The target is the ferredoxin subunit of a non-heme iron oxygenase from Microbacterium.

Target sequence: MQEGIVVASVGDIDEGWAIKVDASVLGTVDDVAVFNDRGEYFALDDSCSHMNGSLSDGYIDAGVVECPNHAGRFCLRDGSVVSEPATEPMATHRVTVEGTEIRVTPNPARIAP

Starting minibinder sequence: MITARDILRLLEAAREAVRRGEAIVRLRRGEDRGRSYVLFWFMLPDGRAFKIQLWLPSDRPYEAKYGRQRIVVSEEDAERILRIYEELR

Predicted structure:
């Protein structure tokens, strides 16, 4: 049973904001963005699949993040493409909140070799 | 380090870029742990994006956030920020 890696405390990520977690912390191929949307937490690969914009700098609204480089939009929950110009979904990572700890369990497909 | 003056200068410059069609703005009102806020998100032509968030008073005074920096702002500076928000709506 995997408990994940502590990346923040509740309160460290304001609603409407994200943090970028270095790939080295999670053992992943890419940095991971962790989002607070309306008190729920989600995690996606940070590099936008379309043109490598940083999703942790994106616009968050109602379960969707808009990439800052080309306005591609992705569902925070499942990484699916919401709108053009994005065409490829984003990988997701599991986020759990245990007490005041926000933990990320990296997606196995995104673990660095 | 960052001041309300810096935030206002940034907002004013970004507003002018939006008016010239050189930047995109998204605006949102929300609530975070019972505290109302307004948020600006700007996307600039060079691929940079940034957010400014202003929490409205409750049991605490106005606060503004840019990047990792959060500062208390005066009522006068907050009013100027809110005016820019309404102009861009």
């Amino acid at each position: 049973m995997q408990e994940g890696i502590v990346v923040a405390s509740v309160g460290d990520i304001d609603e409407g904001w994200a943090i970028k977690v270095d790939a080295s912390v999670l053992g992943t191929v890419d940095d991971v963005a962790v989002f607070n949307d309306r008190g729920e937490y989600f995690a996606l690969d940070d590099s936008c699949s379309h043109m490598n914009g940083s999703l942790s700098d994106g616009y968050i609204d109602a379960g969707v993040v808009e990439c800052p480089n080309h306005a591609g939009r992705f569902c925070l929950r499942d990484g699916s493409v919401v709108s053009e110009p994005a065409t490829e979904p984003m990988a997701t990572h599991r986020v759990t909140v245990e007490g005041t700890e926000i933990r990320v369990t990296p997606n196995p497909a995104r673990i660095a070799p | 380090m960052i001041t309300a003056r810096d935030i206002l200068r940034l907002l004013e410059a970004a507003r002018e870029a939006v008016r010239r069609g050189e930047a995109i703005v998204r605006l949102r009102r929300g609530e975070d742990r019972g505290r109302s806020y307004v948020l600006f998100w700007f996307m600039l032509p060079d691929g940079r994006a940034f957010k400014i968030q202003l929490w409205l008073p409750s049991d605490r005074p106005y606060e503004a956030k840019y990047g990792r920096q959060r500062i208390v702002v005066s009522e006068e500076d907050a009013e100027r920020i809110l005016r820019i928000y309404e102009e861009l709506r």

All structures and effects on binding described here are a model's predictions, and none has been measured in an experiment.

## Mutant 1: R28H/Q53E/R70Q

R28H/Q53E/R70Q ranks far lower than the starting design, which serves as the template. The model cannot place this mutant reliably, so we reason from the old contacts. Binder R28, on strand 1, forms a salt bridge with target E15, lies against Y59 and D61, and hydrogen-bonds to the I60 backbone. Binder Q53 (strand 3) hydrogen-bonds to target W17, and binder R70 (strand 5) pairs with target D14. Removing two arginines and adding a glutamate probably suits this acidic surface poorly.

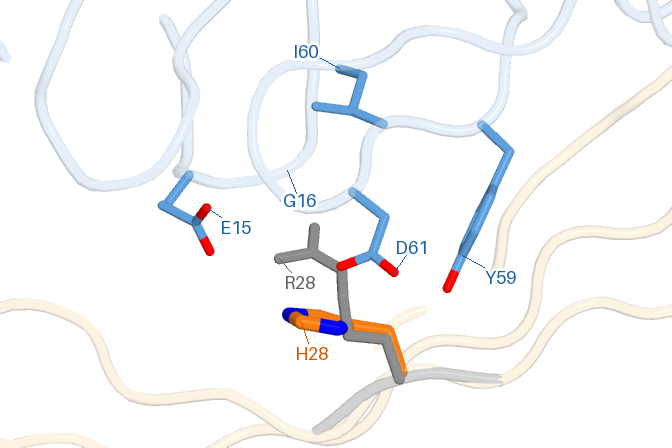
R28H laid onto the template's pose near target E15, Y59, I60 and D61, with the old side chain gray, the new one orange and target residues blue. In every panel, a dashed line is a polar contact in that particular model; the text goes by what most predictions agree on, which may be fewer bonds.

## Mutant 2: R28Y/W55N

Predicted binding is weaker with R28Y/W55N. Tyrosine at 28 only grazes target Y59 and D61, without arginine's salt bridge or hydrogen bond. On strand 3, binder W55 covers target D14, whereas the smaller asparagine makes no lasting contact. Binder L39 gains contact with target W17, but binder L27 and Y37 lose hydrogen bonds, and binder D32 now has its negative charge near target E15. Either substitution could be responsible.

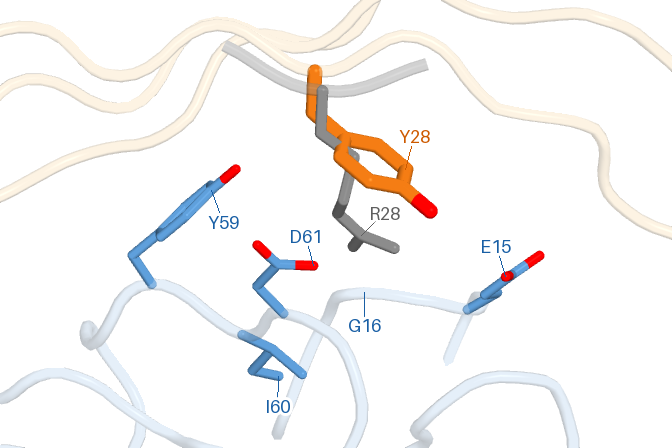
R28Y beside target E15, Y59, I60 and D61.

## Mutant 3: A49V

A49V is predicted to be tolerated, ranking about level with the template. Binder A49, on strand 3, lightly brushes target D57 and P68, and valine rests more fully against the proline ring. Elsewhere, binder R28 gains a salt bridge to target D37 and binder Q53 a hydrogen bond to the E15 backbone, while binder K51 loses its bond to target G16. The gains and the loss may cancel, and the template keeps alanine.

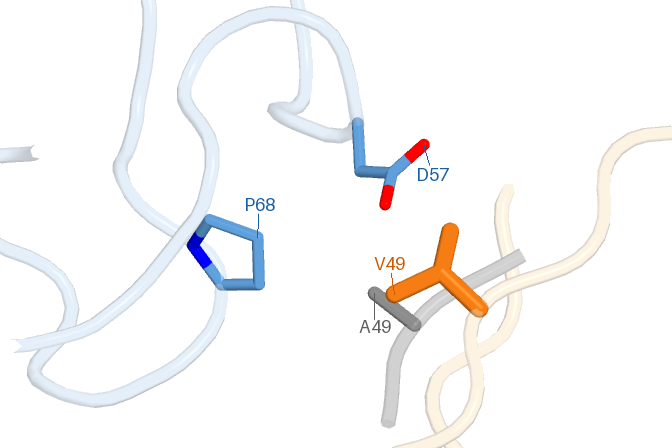
A49V beside target D57 and P68.

## Mutant 4: W41L/W55H

The pair W41L/W55H is predicted to be severely damaging, and no dependable complex emerges. In the template, binder W41 on strand 2 spreads over target G58, Y59 and P68 and hydrogen-bonds to the D57 backbone. Leucine has neither the broad ring nor the hydrogen-bond donor. Histidine at 55 likewise offers less surface to target D14, so the two losses cannot be separated.

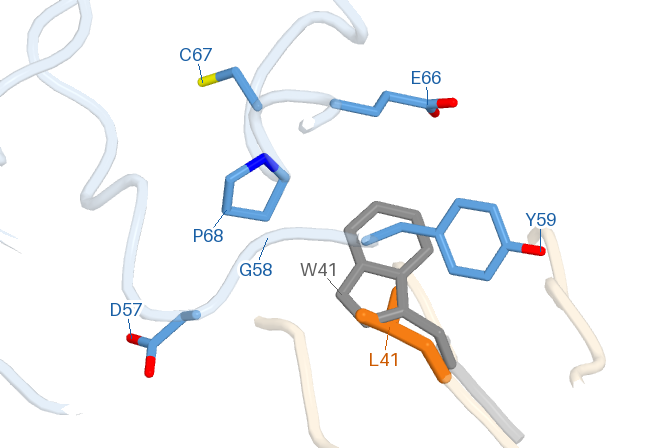
W41L with target D57, G58, Y59 and P68.

## Mutant 5: R28N/Q53L

With R28N/Q53L, predicted binding is much weaker. The mutant's position on the target is uncertain, but chemistry suggests two problems. Asparagine is neutral and probably too short to span target E15, I60 and D61 as binder R28 does. Leucine at 53 could still lie against target W17, but it cannot replace glutamine's hydrogen bond to that residue.

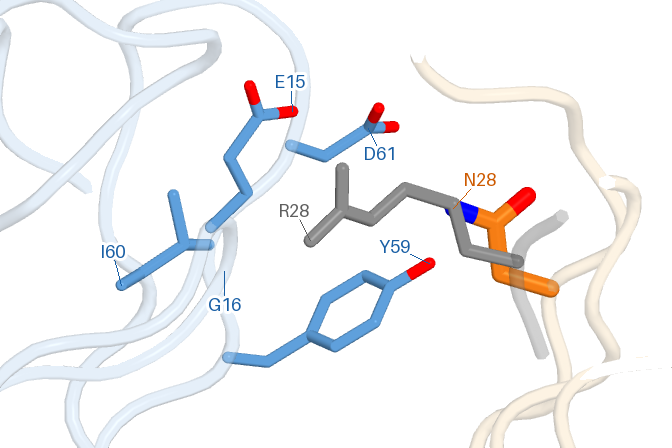
R28N near target E15, Y59, I60 and D61.

## Mutant 6: A49E

A49E alone is predicted to diminish binding sharply. The model finds no convincing arrangement for the complex. Binder A49 faces target D57 and P68, so glutamate would bring a negative charge next to an aspartate and a nonpolar ring. Since valine is tolerated here, charge or extra length is a likelier problem than any growth beyond alanine.

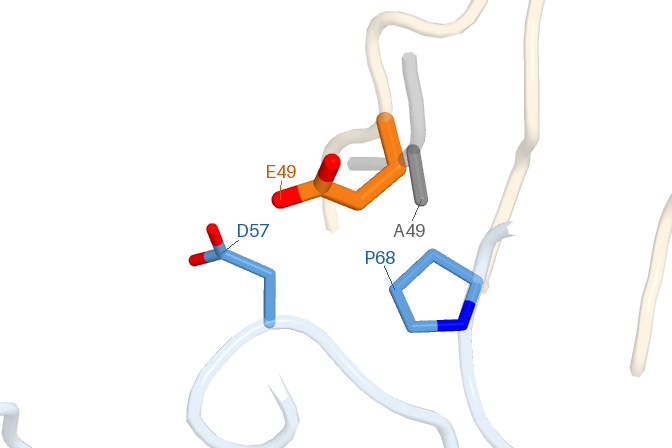
A49E near target D57 and P68.

## Mutant 7: K51L

The single substitution K51L ranks far below the template and leaves the binding geometry unresolved. Binder K51, on strand 3, lies along target W17 and hydrogen-bonds to the backbones of G16 and G58, linking two segments of the target. Leucine retains hydrocarbon surface but has no amino group to donate to backbone carbonyls. The result suggests that lysine's charged tip is central to this interface.

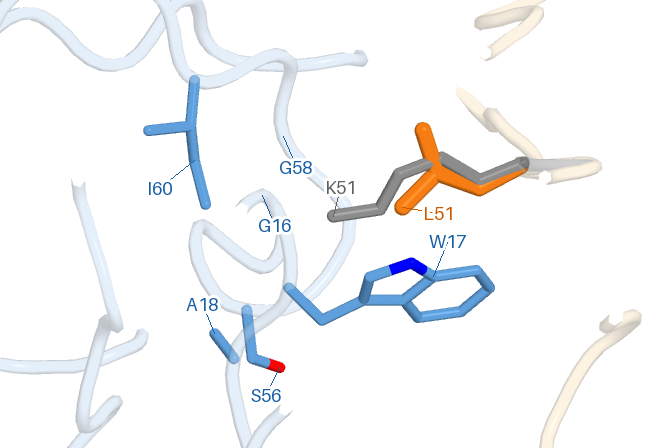
K51L laid onto the template's pose, near target G16, W17, G58 and I60.

## Mutant 8: R28H/M43F

R28H/M43F is predicted to do heavy damage to binding, and the model offers no trustworthy structure. Histidine lacks the reach and dependable positive charge that binder R28 presents to target E15. On strand 2, flexible binder M43 rests against target P68, where a rigid phenylalanine might be harder to fit. Either explanation is plausible.

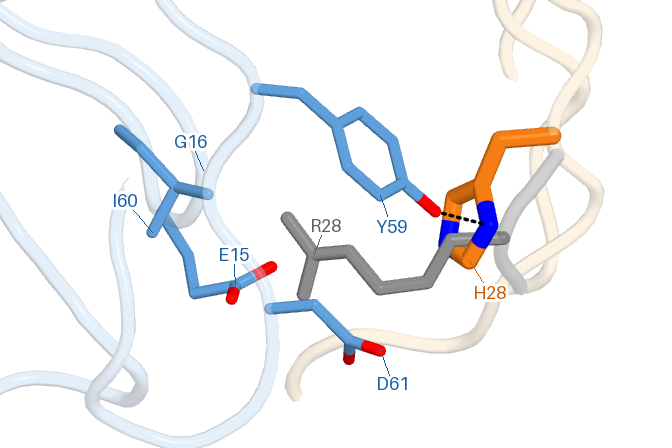
R28H near target E15, Y59, I60 and D61.

## Mutant 9: R26M/W41M/G47Y

Predicted binding is far weaker for R26M/W41M/G47Y. Binder R26, on strand 1, lies against target Y59 and forms a salt bridge with E66, although it also sits near the positive target R73. Methionine keeps only the Y59 contact. Methionine at 41 also retains just Y59, giving up tryptophan's hold on target D57, G58 and P68.

On strand 3, tyrosine at 47 meets target N69 and H70, where glycine only skims P68 and N69. That added surface apparently cannot offset the losses, which extend to the contacts of binder L27 and R28 with target Y59.

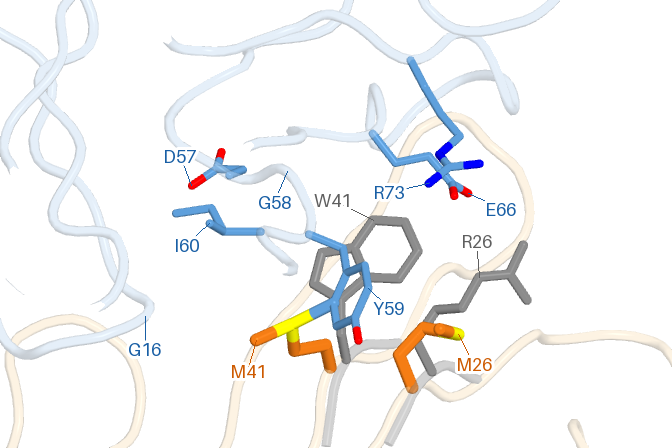
W41M and R26M with target D57, G58, Y59, E66 and R73.

## Mutant 10: R29P/Y66V/R68K

R29P/Y66V/R68K is predicted to boost binding, and it becomes the template. Binder positions 29 (strand 1), 66 (strand 4) and 68 (a loop) have no persistent target contact beforehand. Afterwards, V66 just brushes target W17, and binder L27 loses its backbone hydrogen bond to target Y59. These contacts do not explain the gain. An effect on the binder's own shape is possible, but no single substitution can be credited.

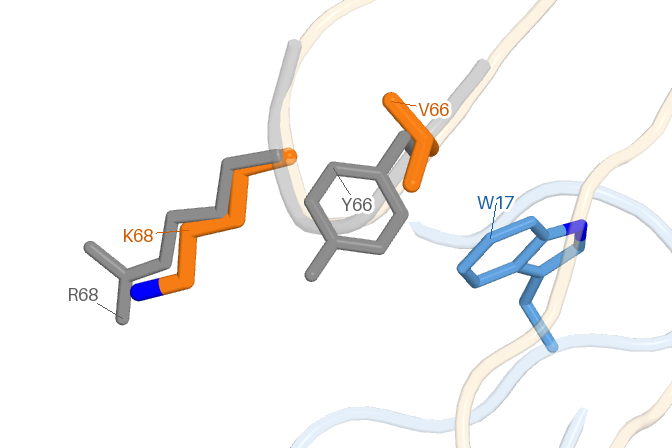
Y66V and R68K, shown with target W17.

## Mutant 11: L27V

L27V ranks higher than the new template and is carried forward. Leucine and valine at this strand 1 position both make only glancing contact with target Y59, so the interface offers no clear explanation. Valine's branch at the beta carbon generally favors strands, and it may steady the segment between binder R26 and R28.

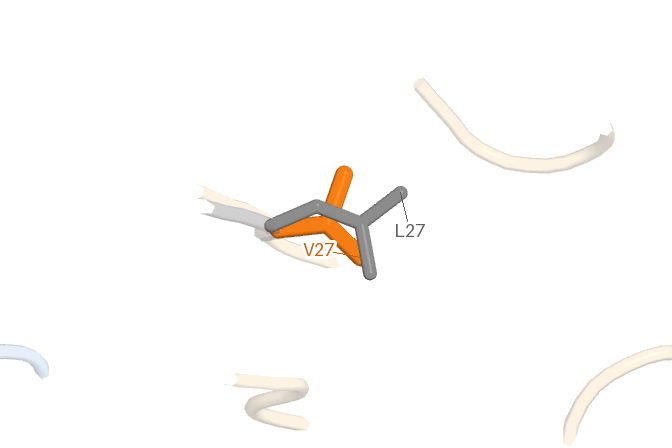
L27V, with no target residue close enough to be drawn.

## Mutant 12: M43A/D59G

The model predicts M43A/D59G to be advantageous, and both substitutions enter the template. Alanine at binder position 43 still contacts target P68, so methionine's length seems unnecessary. Binder position 59 is in a loop and does not engage the target as either aspartate or glycine. A closer fit around P68, a more relaxed loop or less negative charge could each contribute.

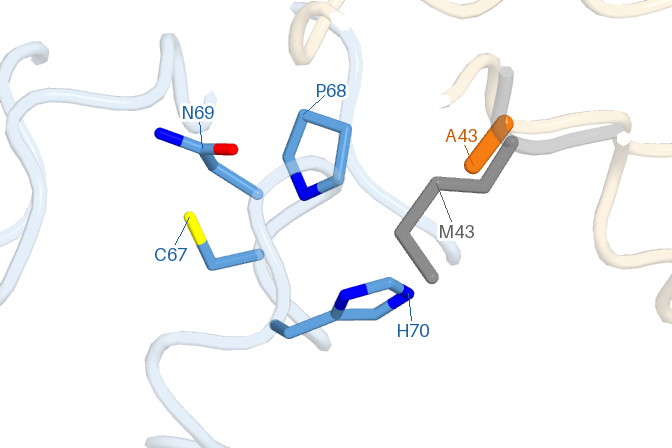
M43A beside target C67, P68, N69 and H70.

## Mutant 13: A49V/G59D/V72P

A49V/G59D/V72P ranks lower than the template. Binder A49 by now rests against target P68, and valine extends that contact to D57. Binder K65 gains contact with target D14, but binder W55 loses it, and binder K51 loses its hydrogen bond to target G58.

Neither binder position 59 nor 72 engages the target. Proline lacks a backbone NH and may disturb strand 5, while G59D reverses part of the previous mutant. Valine at 49 is tolerated in an earlier template, so it cannot simply be blamed here.

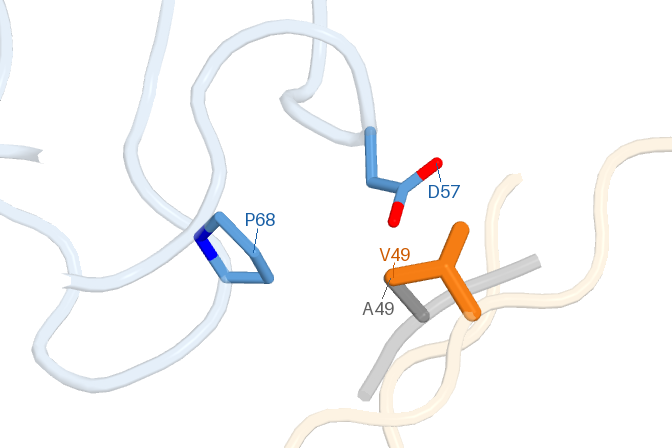
A49V in this mutant, next to target D57 and P68.

## Mutant 14: L44Q

Predicted binding is essentially unchanged by L44Q. Binder position 44, on strand 2, makes only marginal contact with target P68 as either leucine or glutamine. Polarity seems to matter little at this edge of the interface, and the template retains leucine.

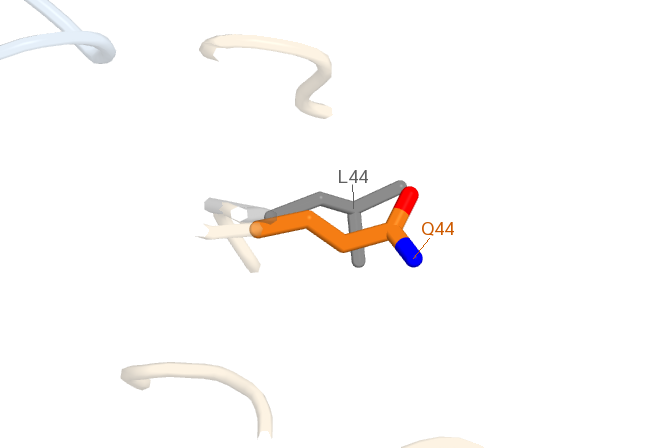
L44Q, with no target residue near enough to appear.

## Mutant 15: R26K/R28Y

R26K/R28Y is predicted to diminish binding greatly. Lysine at 26 preserves both the contact with target Y59 and the salt bridge to E66. In this template, binder R28 pairs with target D61 and hydrogen-bonds to the I60 backbone, whereas tyrosine keeps only the Y59 contact. Binder Q53 also loses a hydrogen bond to the backbone of target E15. The contacts point toward position 28, though neither substitution is tested alone.

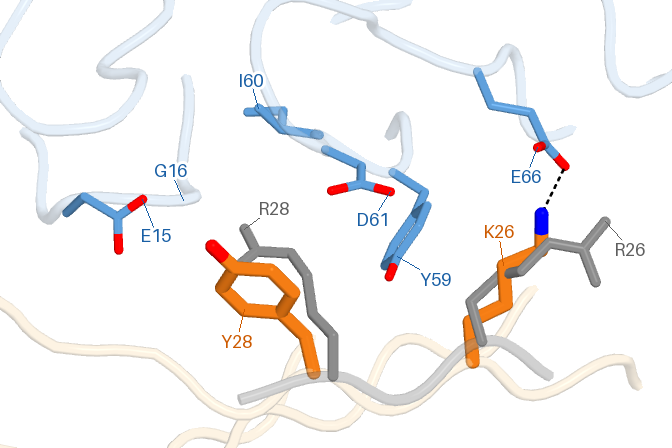
R28Y and R26K with target Y59, I60, D61 and E66.

## Mutant 16: E31I/L39I

The model predicts that E31I/L39I is tolerated, with no clear gain or loss, so the template stands. Binder position 31, on strand 1, only skims target E15 before and after. On strand 2, isoleucine at 39 trades leucine's faint contact with target Y59 for equally faint ones with G16 and W17. Both positions appear peripheral.

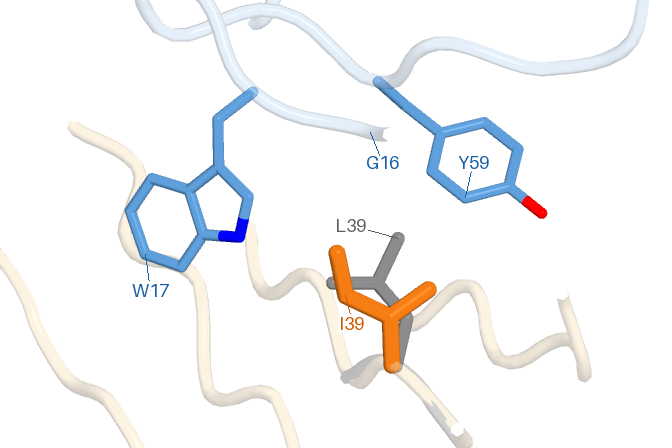
L39I near target G16, W17 and Y59.

## Mutant 17: W41Y/Q53R

W41Y/Q53R gives weaker predicted binding. Tyrosine at 41 still covers target G58 and Y59 but loses P68 and the hydrogen bond to D57. Arginine at 53 stays against target W17 and gains a salt bridge to D14, at the cost of glutamine's hydrogen bonds to E15 and W17. Binder L39 gains contact with W17, while binder Y37, A49 and W55 lose packing and binder R26 nears target R73. Added charge apparently does not compensate for the poorer fit.

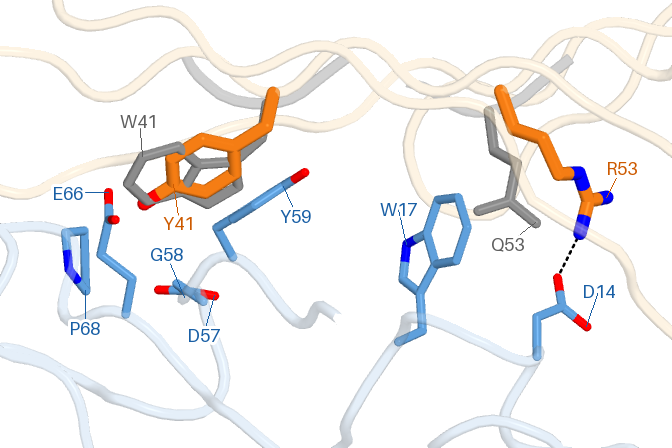
W41Y and Q53R with target D14, W17, D57, G58, Y59 and P68.

## Mutant 18: K65E

K65E ranks far lower than the template. Binder K65, on strand 4, lies against target W17 and forms a salt bridge with D14. Glutamate loses both interactions and sets its own negative charge near D14. Binder Y37 and A49 also lose packing, and binder K51 its hydrogen bond to target G58, suggesting that repulsion here unsettles the wider interface.

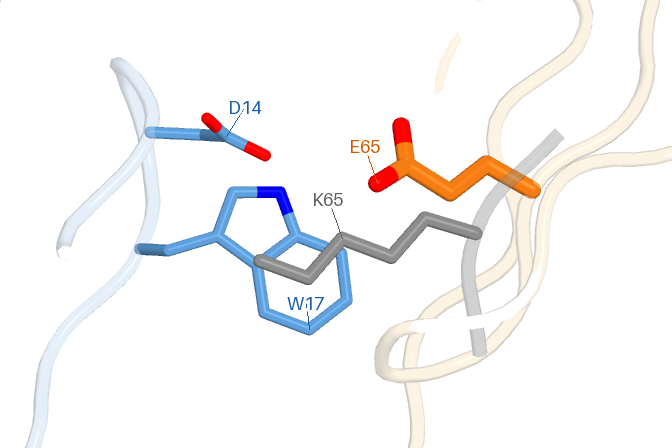
K65E beside target D14 and W17.

## What the predictions favor

The best design is mutant 12, which carries L27V/R29P/M43A/D59G/Y66V/R68K. It ranks far higher than the start, and its interface is predicted with confidence.

Final sequence: MITARDILRLLEAAREAVRRGEAIVRVRPGEDRGRSYVLFWFALPDGRAFKIQLWLPSGRPYEAKVGKQRIVVSEEDAERILRIYEELR

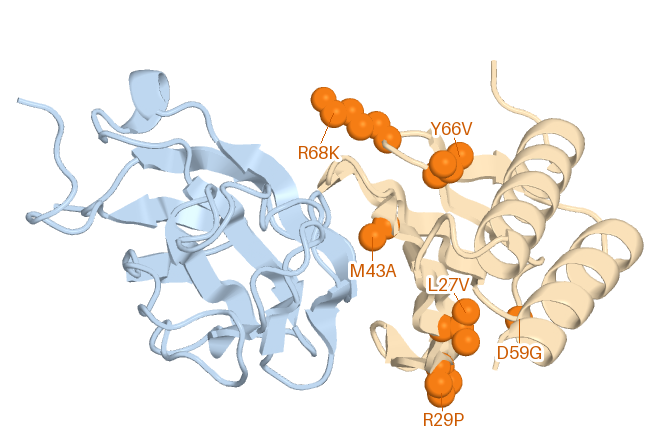
The whole final complex, with the target pale blue, the binder pale orange and side chains that differ from the start as orange spheres.

The predictions favor long, positive side chains facing this acidic target. The clearest evidence comes from single substitutions: binder K51 serves the backbones of target G16 and G58, and binder K65 pairs with D14, while both lie against W17. Binder R26, R28 and R70 add salt bridges to target E66, D61 and D14, respectively. Every mutant replacing R28 ranks lower, although each carries other substitutions too.

Aromatic surface and hydrogen bonding complete the interface. Binder W41 spans target D57, G58, Y59 and P68, binder W55 covers D14, and binder Y37 and Q53 hydrogen-bond to E15, with Q53 also bonding to W17. Keeping these residues is favored, again on evidence from combined substitutions for W41, Q53 and W55, while Y37 is untested. Small nonpolar residues at binder positions 43 and 49 suffice against target P68. The predicted gains all leave the main anchors intact and come from peripheral or noncontacting positions, including valine at 27.

The predictions argue against placing acidic residues near target D14 or D57, shrinking the tryptophans, and replacing the binder's hydrogen-bonding anchors with hydrophobic side chains.